The target was a blue (type 1) copper domain-containing protein from Salarchaeum, possibly a single domain of it.

Target sequence: MDRRQFLRTAGVGSVAALAGCAGGTNVTVTSLPPETVLVKVAPDGGYKFSPDTLTIEAGTTVIWKWFDGGHNVVPDGIPAESDWKGHEEWEGPGFEHQHTFTVPGDYHYICVPHENLGMVGDITVVEE

Starting nanobody (VHH), numbered sequentially along the chain: QVKLEESGGGSVQTGGSLRLTCAASGRVSSDIQMGWFRQAPGKEREFVSGIGTSGTGSGYADSVKGRFTISRDNAKNTVDLQMNSLKPEDTAIYYCAAQRVRRRGNRRDYEEYWGQGTQVTVSS

Here is the predicted structure of the unmutated complex.
Amino acid sequence: MDRRQFLRTAGVGSVAALAGCAGGTNVTVTSLPPETVLVKVAPDGGYKFSPDTLTIEAGTTVIWKWFDGGHNVVPDGIPAESDWKGHEEWEGPGFEHQHTFTVPGDYHYICVPHENLGMVGDITVVEE
Amino acid sequence: QVKLEESGGGSVQTGGSLRLTCAASGRVSSDIQMGWFRQAPGKEREFVSGIGTSGTGSGYADSVKGRFTISRDNAKNTVDLQMNSLKPEDTAIYYCAAQRVRRRGNRRDYEEYWGQGTQVTVSS
Repeated sequence: MDRRQFLRTAGVGSVAALAGCAGGTNVTVTSLPPETVLVKVAPDGGYKFSPDTLTIEAGTTVIWKWFDGGHNVVPDGIPAESDWKGHEEWEGPGFEHQHTFTVPGDYHYICVPHENLGMVGDITVVEE
Repeated sequence: QVKLEESGGGSVQTGGSLRLTCAASGRVSSDIQMGWFRQAPGKEREFVSGIGTSGTGSGYADSVKGRFTISRDNAKNTVDLQMNSLKPEDTAIYYCAAQRVRRRGNRRDYEEYWGQGTQVTVSS
């Protein structure tokens, strides 16, 4: 499975199989689109992020998509250099929040109203 | 400390309207998010609507979208929920809720406040 070389995450990465290199150095790997990973917020009305645990490479964009209402995505223990602010407002179905993770480290986040019900998530960002 | 008090609950027939008001007192500021949750008998508490401190304004549960309107009066520190076209399924205890997020170094602390609840009953 060639995805393991390229992706360490459960992601929706697009790999453009372009043979369109002009010239002798056609290493197209460095030109591939950024990796994107989907996290569902409250799928099926559950108090959960799905997946709730990720390992991603730096440069990966994570998209949170809301499937039910009354949830937020609030960082609670992230690397000091990270500028990720999450999304603190309560939102309903169809809302999206995204962040591209560039700072390696461990990221813990929560849904504030449902933290006690286990609605938390963890992201490990590794260097490429 | 923030204290929240709900008012405006009551009984109406299907198709009727009610207006709930939540009055906030104490350390209330523009950095606090406010909104409404509800709990029907035998069900989990569910989100109804929220109105925030950031640019998105307001969110609604799908079940109330187009029928309910949330609004905020910062001069009175109140949040209102106008509920139109009420259905029996809207019968619940409605709770005002507030949340403040504070930054402490590299971590964020959360303050969460709940009102006592107000009963809304919609008869067929």

All structures and changes in binding described here were computed by a model, and none was measured.

## Variant 1

Changing N to R at position 106 and R to W at position 107, both in CDR3, gave a variant predicted to bind worse than the starting nanobody. Neither could be placed reliably on the target, so contacts offered no explanation. The starting sequence remained the template for further changes.

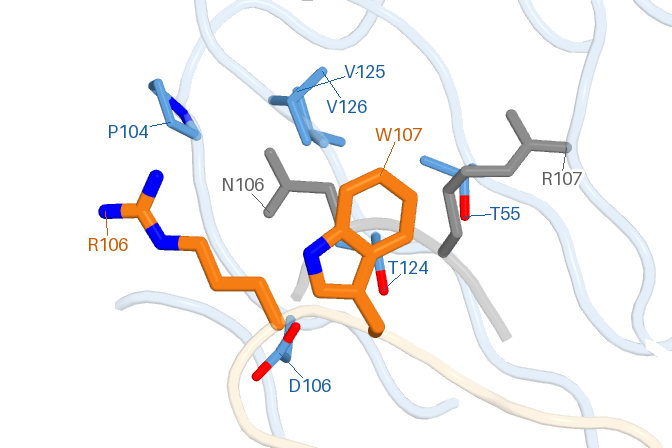
Positions 106 (N to R) and 107 (R to W) near target P104, D106 and V125, with the old binder laid onto the new pose, old side chains in gray, new ones in orange and target residues in blue. In every panel, a dashed line is a polar contact in that particular model; some don't hold up in repeat predictions, and the text doesn't count them.

## Variant 2

With G to S at position 57 (CDR2) and Q to F at position 99 (CDR3), predicted binding was essentially unchanged. The binder's placement was still uncertain, and the template was kept.

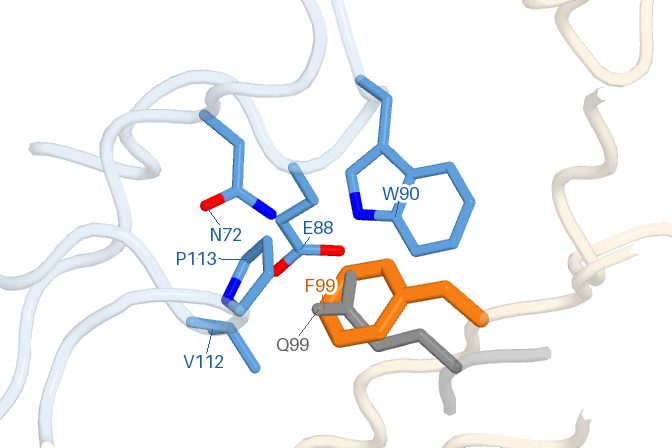
Q to F at position 99, with target E88, W90 and V112.

## Variant 3

G to E at position 52 and T to L at position 56, both in CDR2, made the nanobody less likely to bind, by the model. Again there was no dependable structure from which to read a cause, and both changes were dropped.

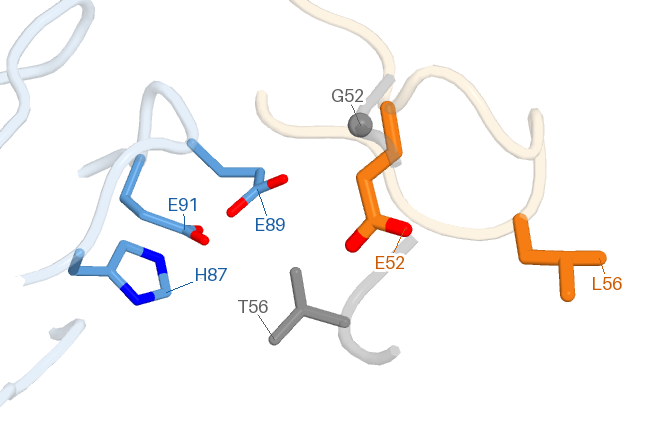
G to E at position 52 and T to L at position 56, with target H87, E89 and E91.

## Variant 4

The variant with Q to I at position 33 (CDR1) and Q to L at position 99 (CDR3) was predicted to bind better and became the template. A defined interface now emerged. Binder I33 lay against target E88, E89 and W90, and binder L99 against target W90 and V112. Replacing polar amides with aliphatic side chains probably provided a nonpolar seat for the tryptophan, although the share of each change was unknown.

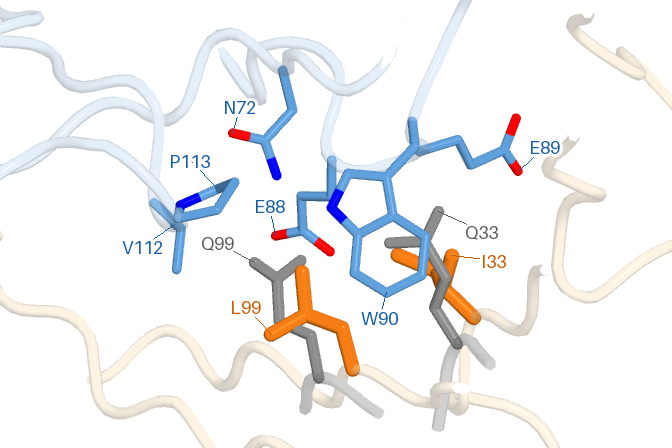
Q to I at position 33 and Q to L at position 99, with target E88, E89, W90 and V112.

## Variant 5

A single change, R to V at position 108 in CDR3, improved predicted binding and was carried forward. The arginine had rested against target V74. The valine kept that contact and reached target D76, to which it hydrogen-bonded through its backbone, while binder R107 also came against D76. Valine favors an extended backbone, which may have helped the loop align with this target strand.

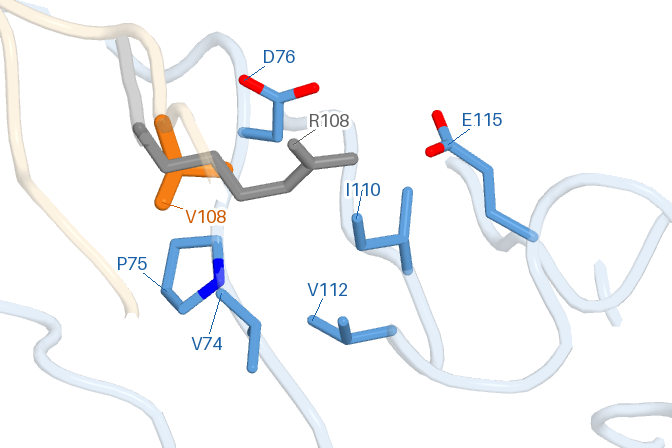
R to V at position 108, with target V74, P75 and D76.

## Variant 6

G to R at position 57 (CDR2), together with V to I at position 101 (CDR3), made binding more likely in the model, and both changes entered the template. Where the glycine had only grazed target E91, the arginine formed a salt bridge with it and leaned on target F95. The isoleucine retained the valine's contact with target E88 and extended to target V74. Charge pairing, added nonpolar contact or both could have accounted for the gain.

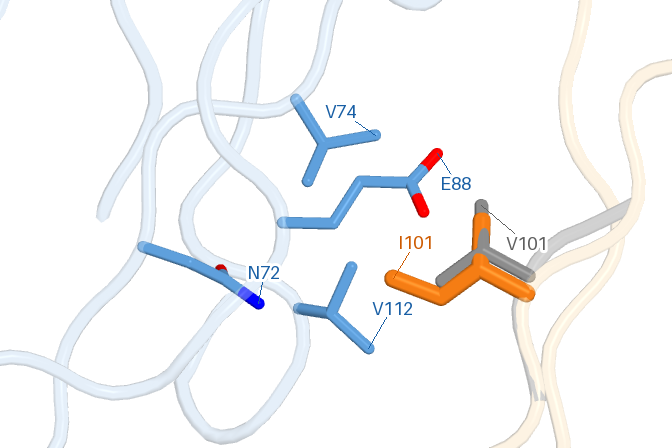
V to I at position 101, with target V74, E88 and V112.

## Variant 7

The nanobody was predicted to bind worse with R to M at position 57 and I to P at position 101, and the template was retained. Uncharged methionine lost the salt bridge to target E91 and the contact with F95, while proline made no lasting contact. Elsewhere in CDR3, binder R103 and N106 lost hydrogen bonds to target P75 and G77, and binder V108 left V74. Binder Y110 gained contacts with target V74 and E88, suggesting a rearranged loop.

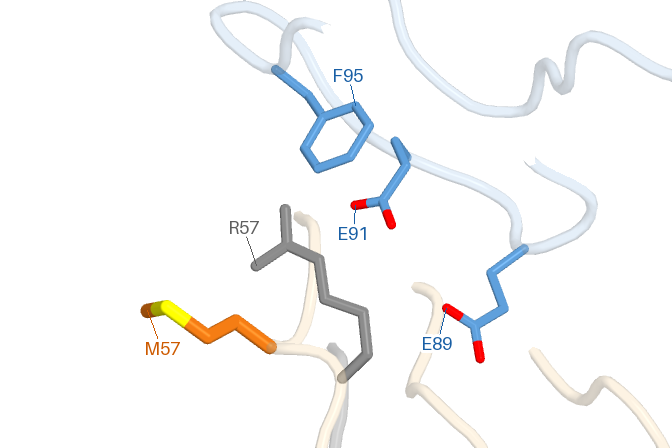
R to M at position 57, with target E89, E91 and F95.

## Variant 8

L to V at position 99 and Y to T at position 110, both in CDR3, lowered predicted binding and were not kept. Valine touched target W90 and V112, as leucine had. Threonine still met V112 but lacked the tyrosine's contact with target I110 and its hydrogen bond to target E115. The shorter reach at binder position 110 was a plausible cause, though a looser fit at 99 could not be excluded.

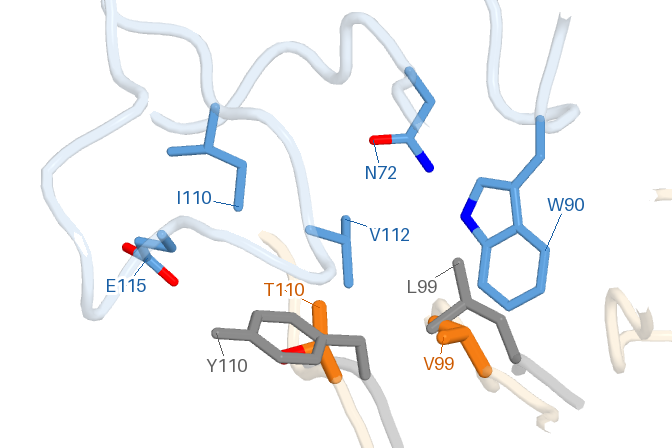
L to V at position 99 and Y to T at position 110, with target W90, I110, V112 and E115.

## Variant 9

G to R at position 52 and G to H at position 59, both in CDR2, left the nanobody much less likely to bind, by the model, and were discarded. The glycines had only brushed the target loop from E89 to G92. Arginine now contacted E89 and formed a salt bridge with E91, and histidine hydrogen-bonded to E91. However, binder F47 and A97 lost target W90, and binder I101 lost target V74. The added bulk may have gained polar contacts at the expense of close nonpolar fit.

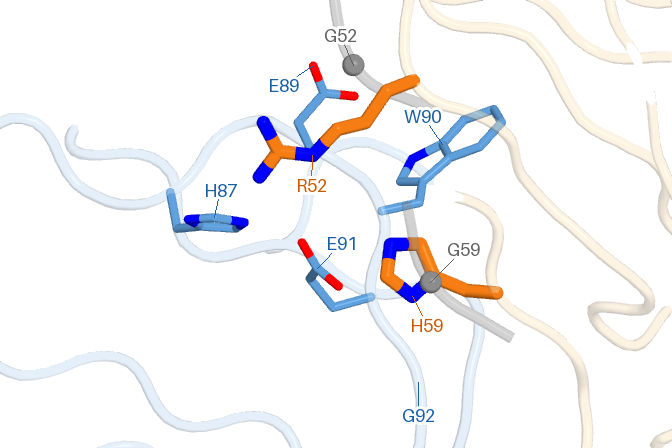
G to R at position 52 and G to H at position 59, with target E89, W90, E91 and G92.

## Variant 10

Predicted binding was far worse after R to G at position 103 and E to D at position 112, both in CDR3, so the template stood. Glycine could not replace the arginine's hydrogen bond to the backbone of target P75, and binder N106 lost its bond to the backbone of target I78. Aspartate gave up the glutamate's marginal contact with target V112 and P113. The missing hydrogen bonds seemed the likelier cause.

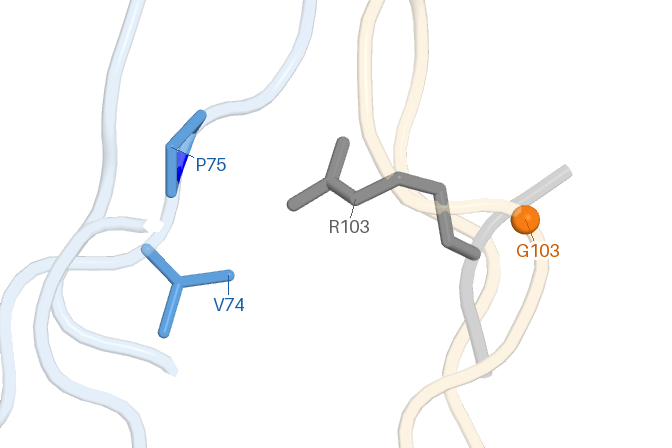
R to G at position 103, with target V74 and P75.

## Variant 11

A variant carrying G to L at position 59 (CDR2) and R to F at position 107 (CDR3) was predicted to bind much worse and was set aside. Leucine pressed against target W90, E91 and G92, which glycine had only skimmed. Phenylalanine added target G77 to the arginine's contact with D76, but removed a positive charge beside that aspartate. Binder I33, R57 and D62 lost target E88, F95 and P93, respectively, consistent with bulk at 59 displacing the binder.

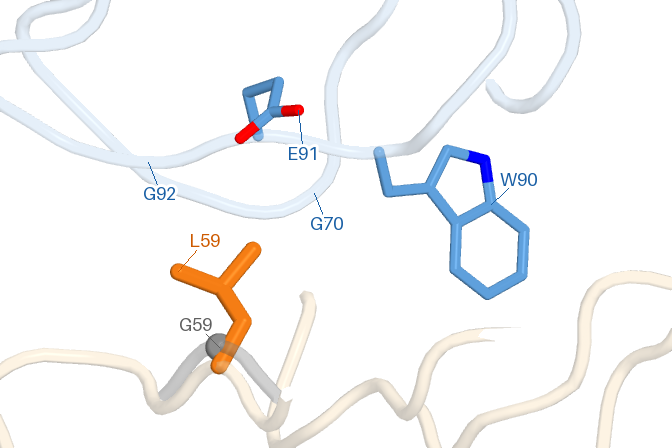
G to L at position 59, with target W90, E91 and G92 and the old binder laid onto the new pose.

## Variant 12

L to F at position 99 and R to W at position 103 sharply reduced the modelled likelihood of binding, and neither was adopted. Phenylalanine met the same target residues as leucine, W90 and V112. Tryptophan lay against target P75 without the arginine's hydrogen bond to its backbone. That bond had also been lost in variant 10, which suggested that it mattered, although neither variant isolated it.

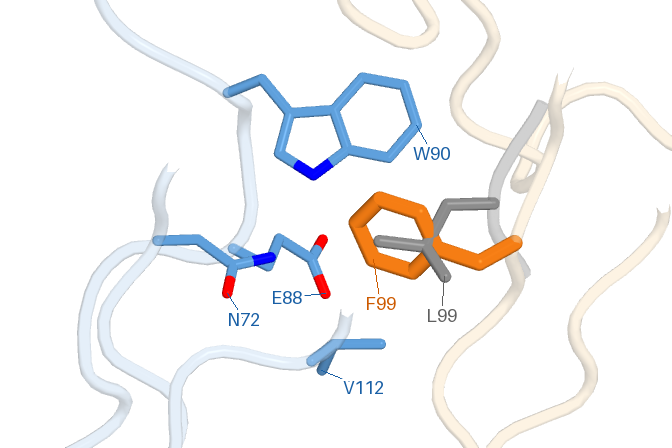
L to F at position 99, with target E88, W90 and V112.

## Variant 13

I to F at position 33 (CDR1), combined with E to D at position 112 (CDR3), was predicted to weaken binding, and the template was unchanged. Phenylalanine kept the isoleucine's contact with target E89 but lost E88 and W90, perhaps because the rigid ring could not occupy the same space. Aspartate again fell short of target V112 and P113.

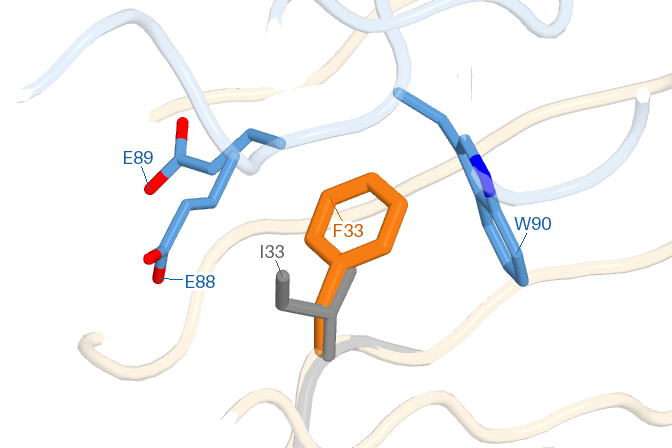
I to F at position 33, with target E88, E89 and W90.

## Variant 14

When I to F at position 33 was paired with G to D at position 52, the nanobody was predicted to bind worse, and both changes were dropped. Phenylalanine touched target E88 and E89 but again missed W90. Unlike the glycine, aspartate placed a negative charge close to target E89, probably adding repulsion to the lost tryptophan contact.

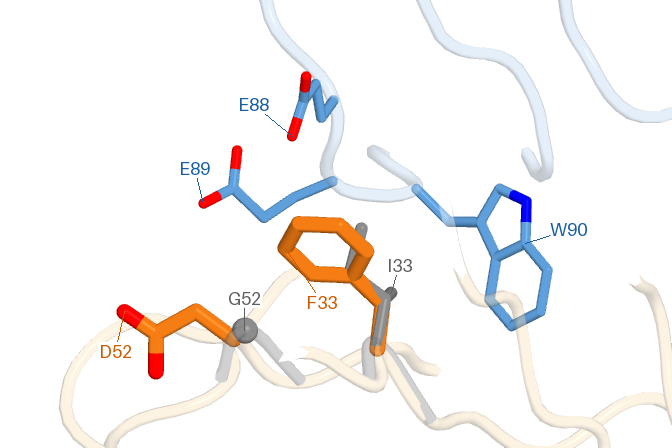
I to F at position 33 and G to D at position 52, with target E88, E89 and W90.

## Variant 15

G to W at position 35 (CDR1) and Y to L at position 110 (CDR3) made binding far less likely, by the model, and were not retained. The variant could no longer be docked reliably. In the template, binder G35 sat at the edge of target W90, where a large side chain might clash. Leucine also lacked the hydroxyl with which binder Y110 had bonded to target E115. Both explanations rested on the template's structure alone.

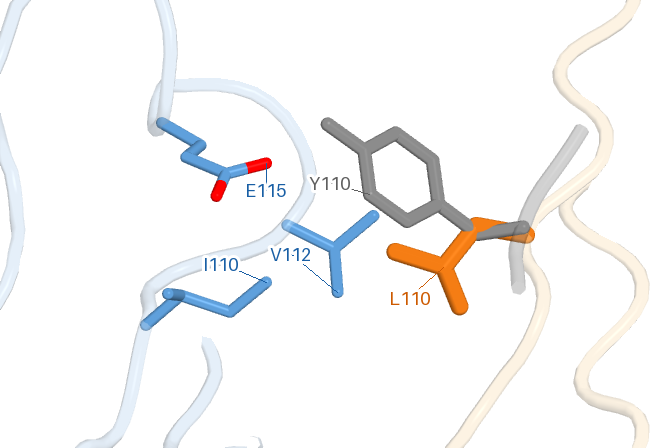
Y to L at position 110, with target I110, V112 and E115 and the variant laid onto the earlier design's pose.

## Variant 16

With G to K at position 52 (CDR2) and V to M at position 108 (CDR3), the nanobody was predicted to bind far worse, leaving the template in place. Lysine lay along target E89 without forming a salt bridge. Methionine kept target V74 but lost the valine's contact and backbone hydrogen bond with D76, undoing what variant 5 had gained there. A new backbone bond between binder N106 and target I78 apparently did not compensate.

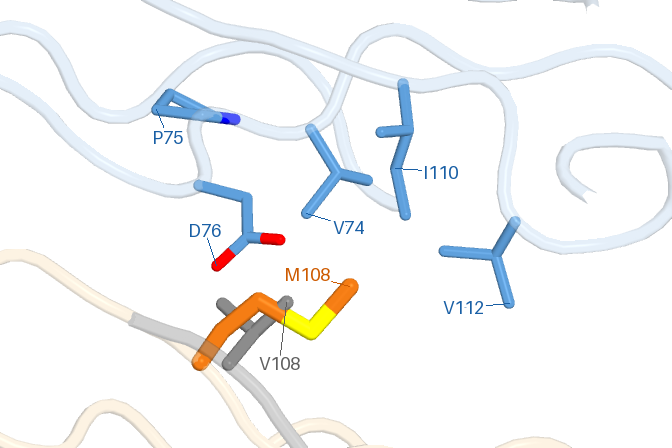
V to M at position 108, with target V74, P75 and D76.

## Variant 17

G to T at position 50 and G to S at position 52, both in CDR2, gave better predicted binding, and this variant became the template. Threonine settled against target W90 and E91, where glycine had scarcely reached W90. Serine, like glycine, only brushed target E89, but neighboring binder T53 now hydrogen-bonded to E89 through both backbone and side chain. Binder F47 shifted from target W90 to G92, while binder I33 and D62 lost target E88 and P93. The small side chains may have filled space and positioned CDR2 without crowding it.

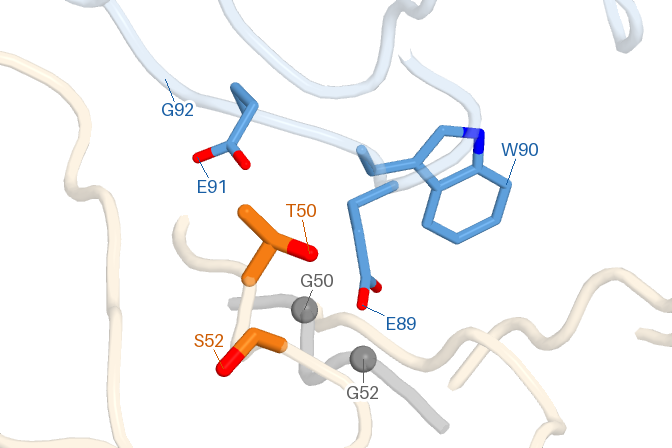
G to T at position 50 and G to S at position 52, with target E89, W90 and E91.

## Variant 18

G to V at position 59 in CDR2 was predicted, on its own, to make binding much worse, and it was not kept. The glycine had lightly touched target G92. Valine contacted E91 instead, while binder I33, F47 and T50 lost target E89, G92 and E91, respectively. Together with the histidine and leucine variants, this suggested that position 59 had little room for a side chain.

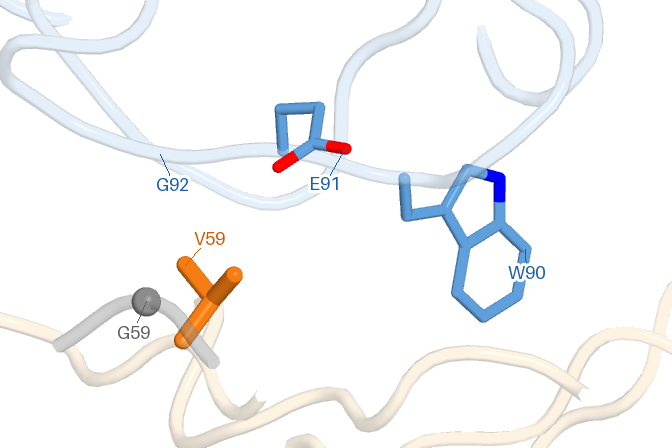
G to V at position 59, with target W90, E91 and G92.

## Overall outcome

Variant 17 was the best design, predicted to bind far better than the starting nanobody and with a confidently modelled interface. It carried I33, T50, S52, R57, L99, I101 and V108.

Final sequence: QVKLEESGGGSVQTGGSLRLTCAASGRVSSDIIMGWFRQAPGKEREFVSTISTSGTRSGYADSVKGRFTISRDNAKNTVDLQMNSLKPEDTAIYYCAALRIRRRGNRVDYEEYWGQGTQVTVSS

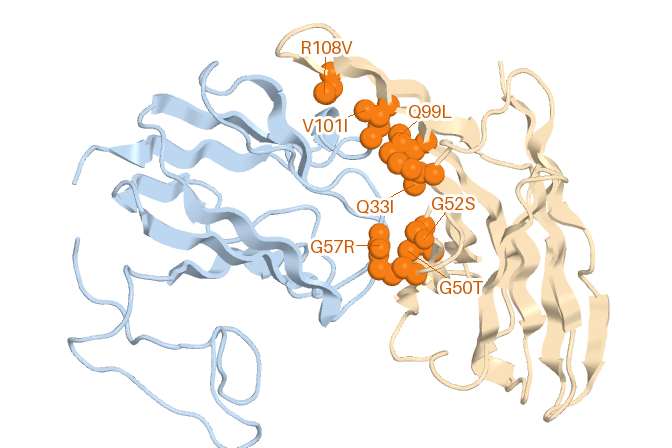
The final complex, with the target in pale blue, the binder in pale orange and side chains that differ from the start as orange spheres.

The predictions favored a close, largely nonpolar seat for target W90, formed by binder I33, T50, A97, L99 and framework F37. Binder L99, I101 and Y110 covered target V112 nearby. At the adjoining acidic loop, the model preferred binder R57 paired with target E91 and hydrogen bonds from binder T53 to target E89. Along target V74 to I78, it favored hydrogen bonds from CDR3 residues R103, N106, R107 and V108, largely involving backbone atoms. Valine at 108 was the only beneficial change tested alone, so the other gains belonged to pairs.

The predictions also favored leaving glycine at binder position 59, probably also at 35, and a small, uncharged residue at 52. Designs fared worse with long or charged side chains at 52, phenylalanine at 33, proline at 101, methionine at 108, or replacement of R103 or Y110, although each of these came with a second change. Above all, the model disfavored added bulk that made new contacts with the target's E89 to G92 loop while breaking existing ones.